The starting design is a 91-residue minibinder modelled against the copper chaperone CopZ from an unclassified Candidatus Accumulibacter. All structures and binding effects described here are computed, not measured.

Target sequence: MEKLLINVSGMSCQGCVRSVTAALTAVAGVAQVEVSLPSGQAAIRCDPSLVSVARLTEAIEAAGFEARPAV

Starting binder: SRLMAEELFERFAAARGDEAKRQELVDFFKETGKREKFLEAFLKEYGEFFTEEDLDEIKTDESFMNLLMVAYNKLRKNREKMVRFLMEVLQ

Co-folded model of the target and the binder:
Amino acid sequence: MEKLLINVSGMSCQGCVRSVTAALTAVAGVAQVEVSLPSGQAAIRCDPSLVSVARLTEAIEAAGFEARPAV
Amino acid sequence: SRLMAEELFERFAAARGDEAKRQELVDFFKETGKREKFLEAFLKEYGEFFTEEDLDEIKTDESFMNLLMVAYNKLRKNREKMVRFLMEVLQ
């Protein structure tokens, strides 16, 4: 398992947090998601053989937000 | 009308890459009084994740602008769905 950190723009309320959390959790190979509204970050634990940063950013963007990898 | 909704959709698209156009879009909703219509339509479309209490947190131009872009970014891939969403907002 690896831990990835993604900066998420456009979150203004807890509904946004729930939407981003659901989008990331739905990605195959994602085990754990923590989304922080004050910092605008998502911390993801995932299987690196199934998940890439690009796939995670695509999922966040499909939910309506902007994503930029922290690493 | 459908024509007006299509024109508004183009304004959303233009606003995505232009900060000044984002503010113009916010001002449109404030001047026309359509802010609450937008929030109602948004809840119908996104009610799985958003509550009225969450939308009570949307009080600033910046937070409203963010929510406008969330709707656009999610719906833009289906033009017909976005146009119908905006028609409901403008009614």

In a binder loop, Phe49 lies against target Arg18, Ser19 and Ala22, while Phe50 covers target Cys13, Gly15 and Cys16. Binder Asp54, Glu57 and Ile58 also surround target Cys13, and Asp54 forms a salt bridge with target Arg18. From the binder's fifth helix, Asn66 meets target Gly10 and Ser12, Val70 meets target Phe65, and Asn73 hydrogen-bonds to the backbone of target Gly64.

With Phe49Val and Thr51Asp, would the binder hold the target more firmly?

Result: No, it is predicted to hold about as firmly, so the start remains the running best. Valine gives up packing against target Arg18 and Ala22 but keeps the backbone hydrogen bond to Arg18, which binder position 51 still only grazes. New hydrogen bonds from binder Asp54 and Lys74 may compensate.

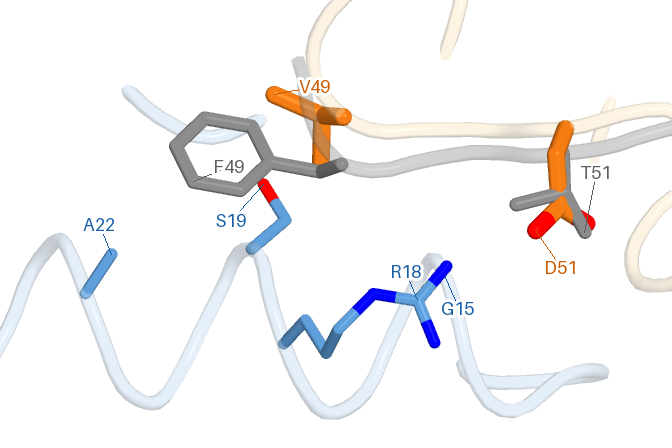
Phe49Val and Thr51Asp near target Arg18, Ser19 and Ala22, with old side chains gray, new ones orange and target residues blue. Only one of the repeated predictions is pictured each time, with dashes for its possible hydrogen bonds; the text follows the consensus of the predictions, so the two can differ.

Do Thr51Asp and Asn66Leu reduce binding?

Result: Yes, predicted binding falls, and both are dropped. Leucine rests against target Gly10 and Ser12 but cannot make asparagine's hydrogen bond to the serine. Binder Asp51 stays marginal, so a nonpolar group beside a hydroxyl may be the cost, though neither mutation is tested alone.

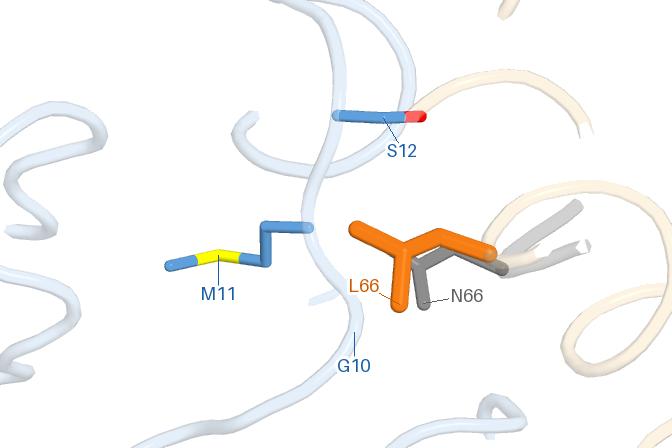
Asn66Leu with target Gly10, Met11 and Ser12.

What would you expect from Phe49Thr with Asn73Ser?

Result: Expect much weaker binding, and the variant is discarded. It has no reliable placement, so its contacts are unknown. Threonine offers less surface than the ring, and serine may be too short to bond with target Gly64.

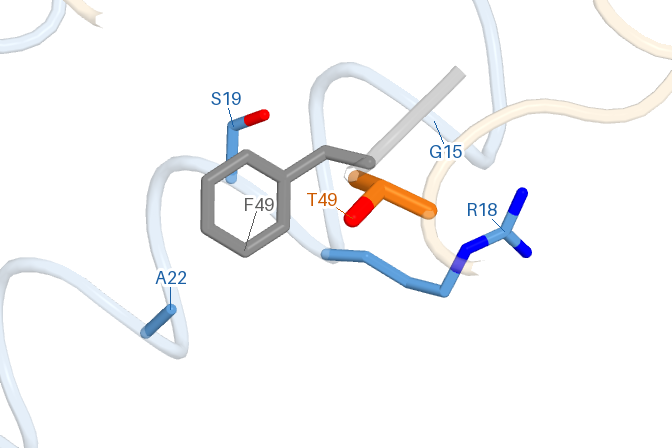
Phe49Thr with target Gly15, Arg18, Ser19 and Ala22.

Would Phe50Tyr, Asn66Thr and Asn73Thr give a firmer hold?

Result: No, the predicted hold is weaker, and none is kept. How this variant docks is uncertain. It replaces the asparagines that bond to target Ser12 and Gly64, a plausible cost, but the individual effects cannot be separated.

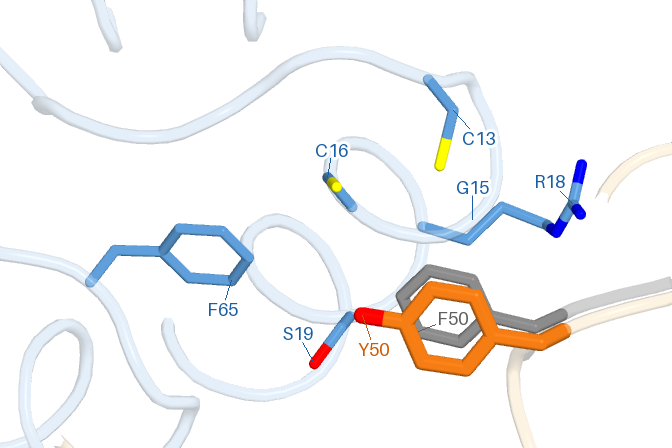
Phe50Tyr with target Cys13, Gly15, Cys16 and Ser19.

Do Phe49Thr, Asn66Asp and Val70Leu reduce binding?

Result: No, predicted binding holds, leaving the running best unchanged. Threonine retains the backbone bond to target Arg18 and contact with Ser19. Aspartate loses the bond to target Ser12, while leucine reaches target Gly64 as well as Phe65. Tolerance of Phe49Thr here suggests that Asn73Ser drives the earlier large loss.

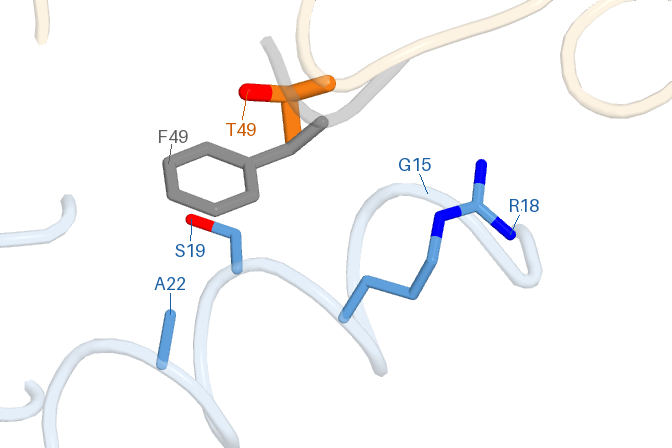
Phe49Thr beside target Arg18, Ser19 and Ala22.

What should happen with Phe50Leu alone?

Result: Expect weaker binding, so phenylalanine stays. Leucine touches target Gly15 but loses both cysteines, and binder Phe49 stops packing against target Arg18. A broad aromatic ring probably covers this sulfur-containing patch better than a branched chain.

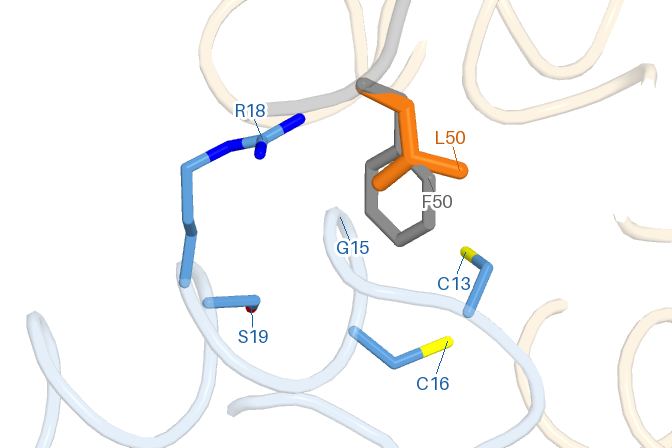
Phe50Leu with target Cys13, Gly15, Cys16 and Arg18.

Would a binder carrying Phe49Met, Met69Tyr and Asn73Asp hold on more firmly?

Result: No, far less firmly by prediction, and it is set aside. No dependable bound arrangement emerges. Aspartate cannot donate a hydrogen bond as asparagine can, which may matter at the backbone of target Gly64, although the other mutations could contribute.

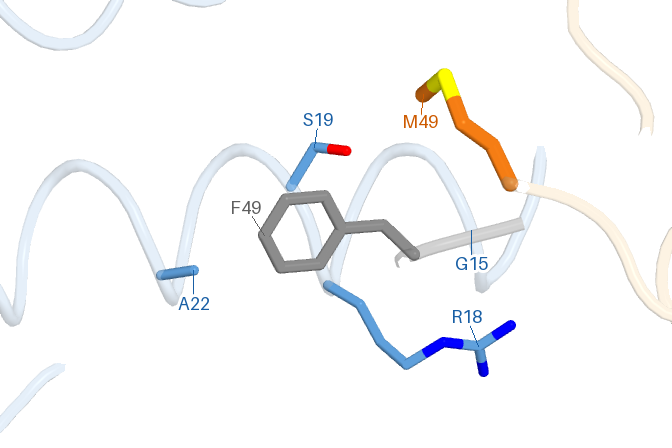
Phe49Met with target Arg18, Ser19 and Ala22.

Does Asp54Ile reduce binding?

Result: Yes, predicted binding drops sharply, and aspartate stays. The new contacts cannot be read with confidence. Aspartate touches target Cys13 and pairs with the positive Arg18, so losing that salt bridge to an uncharged side chain is a likely cause.

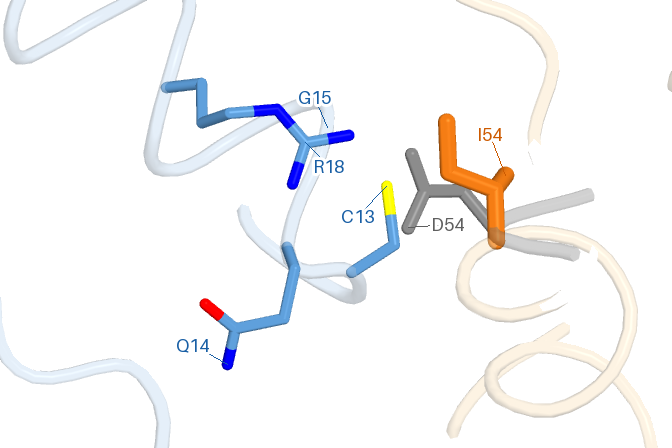
Asp54Ile with target Cys13, Gln14, Gly15 and Arg18.

What would you expect from Leu3Glu, Val70Phe and Met82Phe?

Result: Expect weaker binding, and none carries forward. Binder Phe70 keeps target Phe65 and adds Gly64, while binder Lys74 gains target Ala63, so the contacts do not explain the loss. Binder positions 3 and 82 make no lasting target contact and might act through the fold.

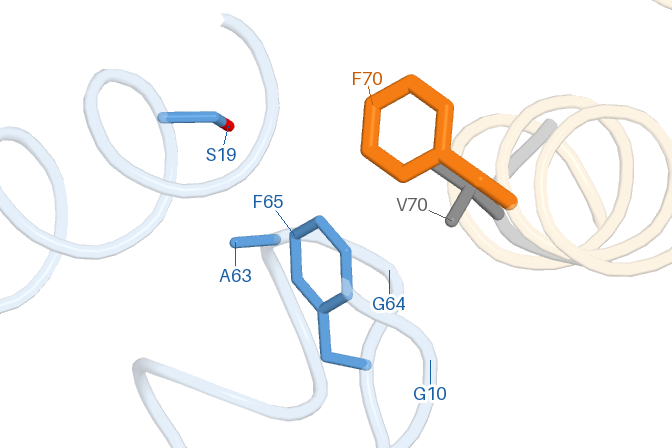
Val70Phe with target Ala63, Gly64 and Phe65.

Would Asp54Asn, Asn66Ser and Val70Thr tighten the hold?

Result: No, the computed hold is far weaker, and the variant is dropped. Its position on the target is unresolved. Asparagine resembles aspartate but lacks its charge, again suggesting that the salt bridge to target Arg18 matters. A shorter side chain near target Ser12 and a more polar one near Phe65 may also cost something.

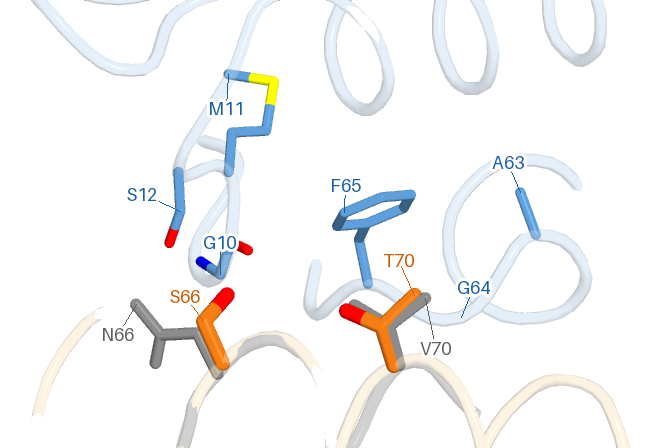
Val70Thr and Asn66Ser, overlaid on the earlier design's pose, with target Gly10, Ser12 and Phe65.

Does Arg35Lys reduce binding?

Result: No, predicted binding holds, and the start is still the running best. This swap in the binder's third helix preserves positive charge, and neither residue steadily touches the target. Binder Lys74 gains contact with target Ala63 without evident benefit.

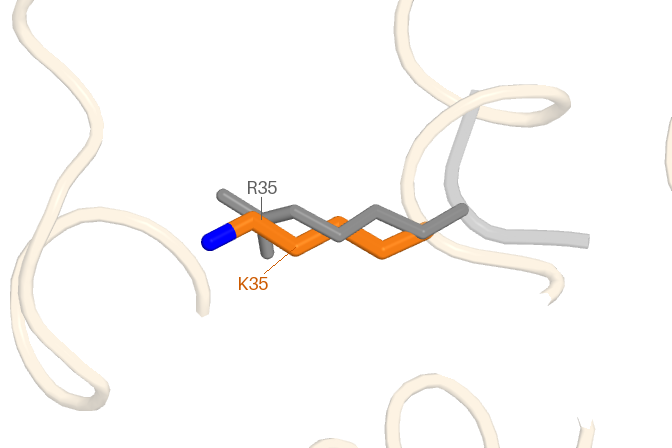
Arg35Lys, with no target residue close enough to draw.

What should happen with Phe50Tyr, Thr51Glu and Met69Phe?

Result: Expect stronger binding, and this variant becomes the running best. Tyrosine preserves the ring's contacts with target Cys13, Gly15 and Cys16 and extends to Ser19. Binder positions 51 and 69 still only brush target Arg18 and Gly64, respectively. Binder Glu57 gains a hydrogen bond to the backbone of target Gln14, and binder Lys74 settles against target Ala63. No single mutation earns the credit, particularly as Phe50Tyr also appears in an earlier, poorer variant.

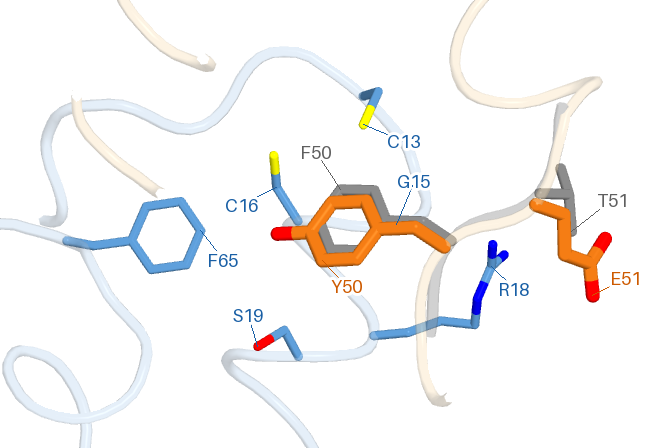
Phe50Tyr and Thr51Glu with target Cys13, Cys16, Arg18 and Ser19.

Would adding Phe42Ile and Ser63Asp give a firmer hold?

Result: Yes, the predicted hold is firmer, and both join the running best. Where binder Ser63 hardly reaches target Ser12, Asp63 hydrogen-bonds to it through its own backbone. Binder Lys74 gains bonds to target Ser19 and the backbone of Ala63, while binder Phe49 and Tyr50 lose packing against target Arg18 and Ser19, respectively. Binder position 42 has no steady target contact. The pattern suggests a small shift in seating, which either mutation could cause.

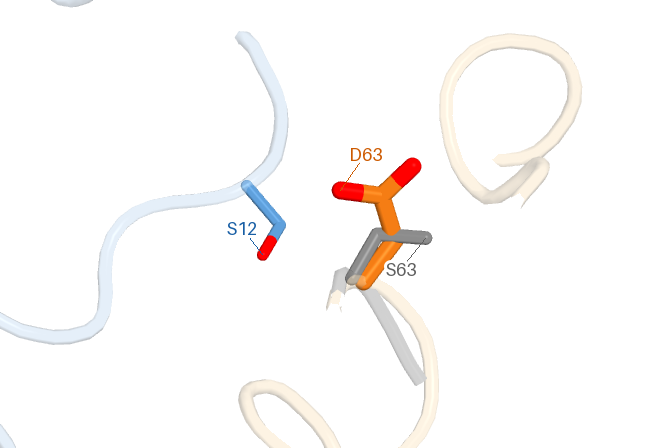
Ser63Asp with target Ser12.

Does Arg22Lys reduce binding?

Result: No, it increases predicted binding and is kept. Neither side chain, in the binder's second helix, makes lasting contact with the target, so the contacts leave this gain unexplained.

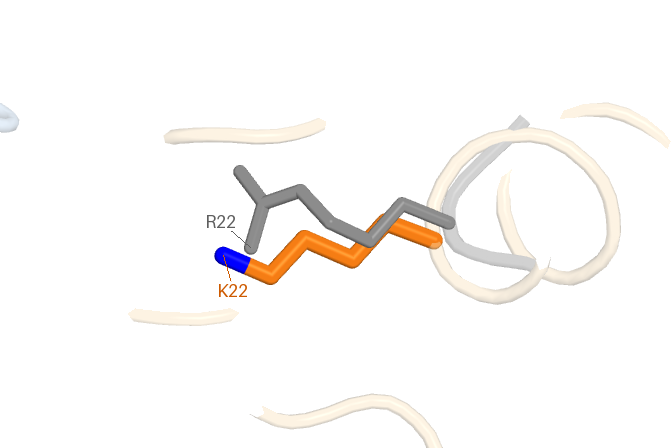
Arg22Lys, with no target residue near enough to show.

What would you expect from Leu55Phe?

Result: Expect stronger binding, and the mutation joins the running best. Neither residue steadily touches the target, but neighbouring Asp54 in the binder's fourth helix gains a hydrogen bond to the backbone of target Gly15. The larger ring may adjust how that helix sits.

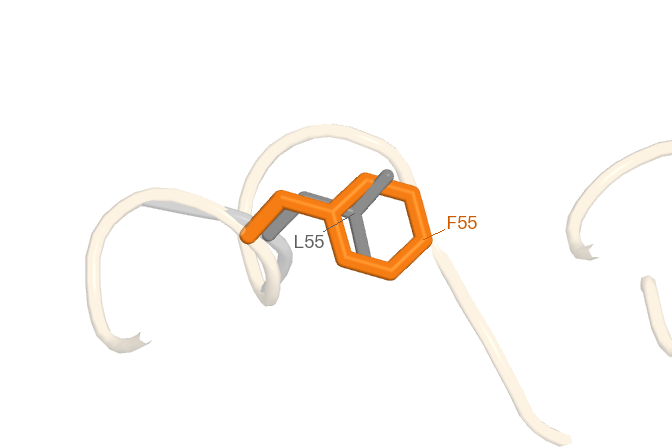
Leu55Phe, with no target residue within drawing range.

Would Glu51Thr make the binder hold more firmly?

Result: No, the predicted hold is about the same, so glutamate stays. Both residues only skim target Arg18, suggesting that negative charge here adds little.

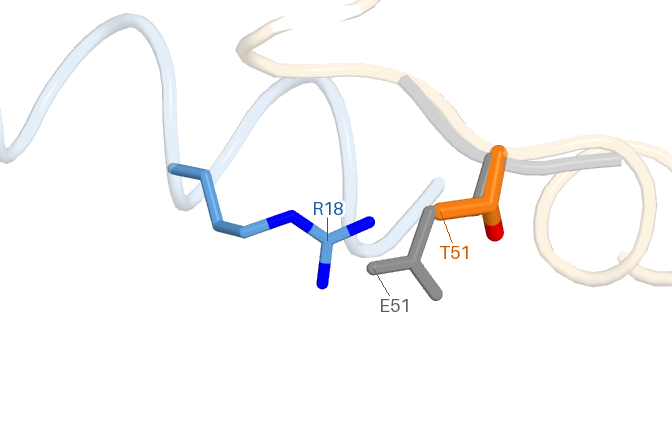
Glu51Thr with target Arg18.

The overall best design carries Arg22Lys, Phe42Ile, Phe50Tyr, Thr51Glu, Leu55Phe, Ser63Asp and Met69Phe. It is predicted to bind far better than the start, with a confidently modelled interface.

Final binder: SRLMAEELFERFAAARGDEAKKQELVDFFKETGKREKFLEAILKEYGEFYEEEDFDEIKTDEDFMNLLFVAYNKLRKNREKMVRFLMEVLQ

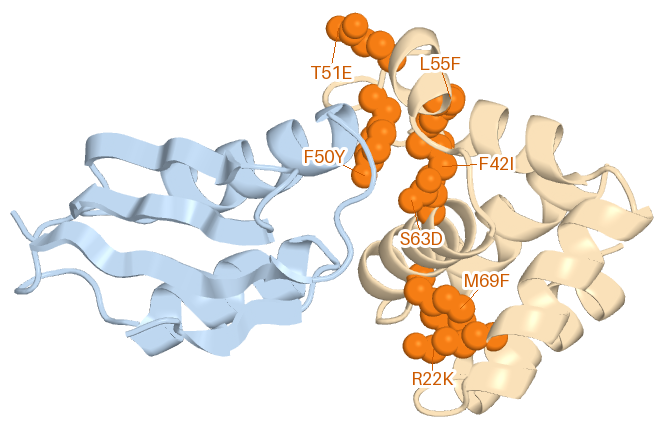
The whole final complex, with the target pale blue, the binder pale orange and side chains that differ from the start as orange spheres.

The predictions favor an aromatic ring at binder position 50 over target Cys13, Gly15 and Cys16, and aspartate at binder position 54 paired with target Arg18. They also appear to favor binder Asn73 against target Gly64: every variant replacing it loses reliable docking, though none changes it alone. Binder Glu57 and Lys74 supply hydrogen bonds to the target backbone, while Ile58 and Val70 supply nonpolar packing.

Binder position 49 can accept smaller residues in variants that keep its backbone bond, and position 51 is permissive. A polar residue seems preferable at binder position 66, although neither it nor Asp63 shows a hydrogen bond to target Ser12 in the final model. Binder Lys22 and Phe55 improve predicted binding without steady target contact. The changes the predictions most discourage are removing the charge at binder position 54, giving up the ring at 50 and replacing the amide at 73.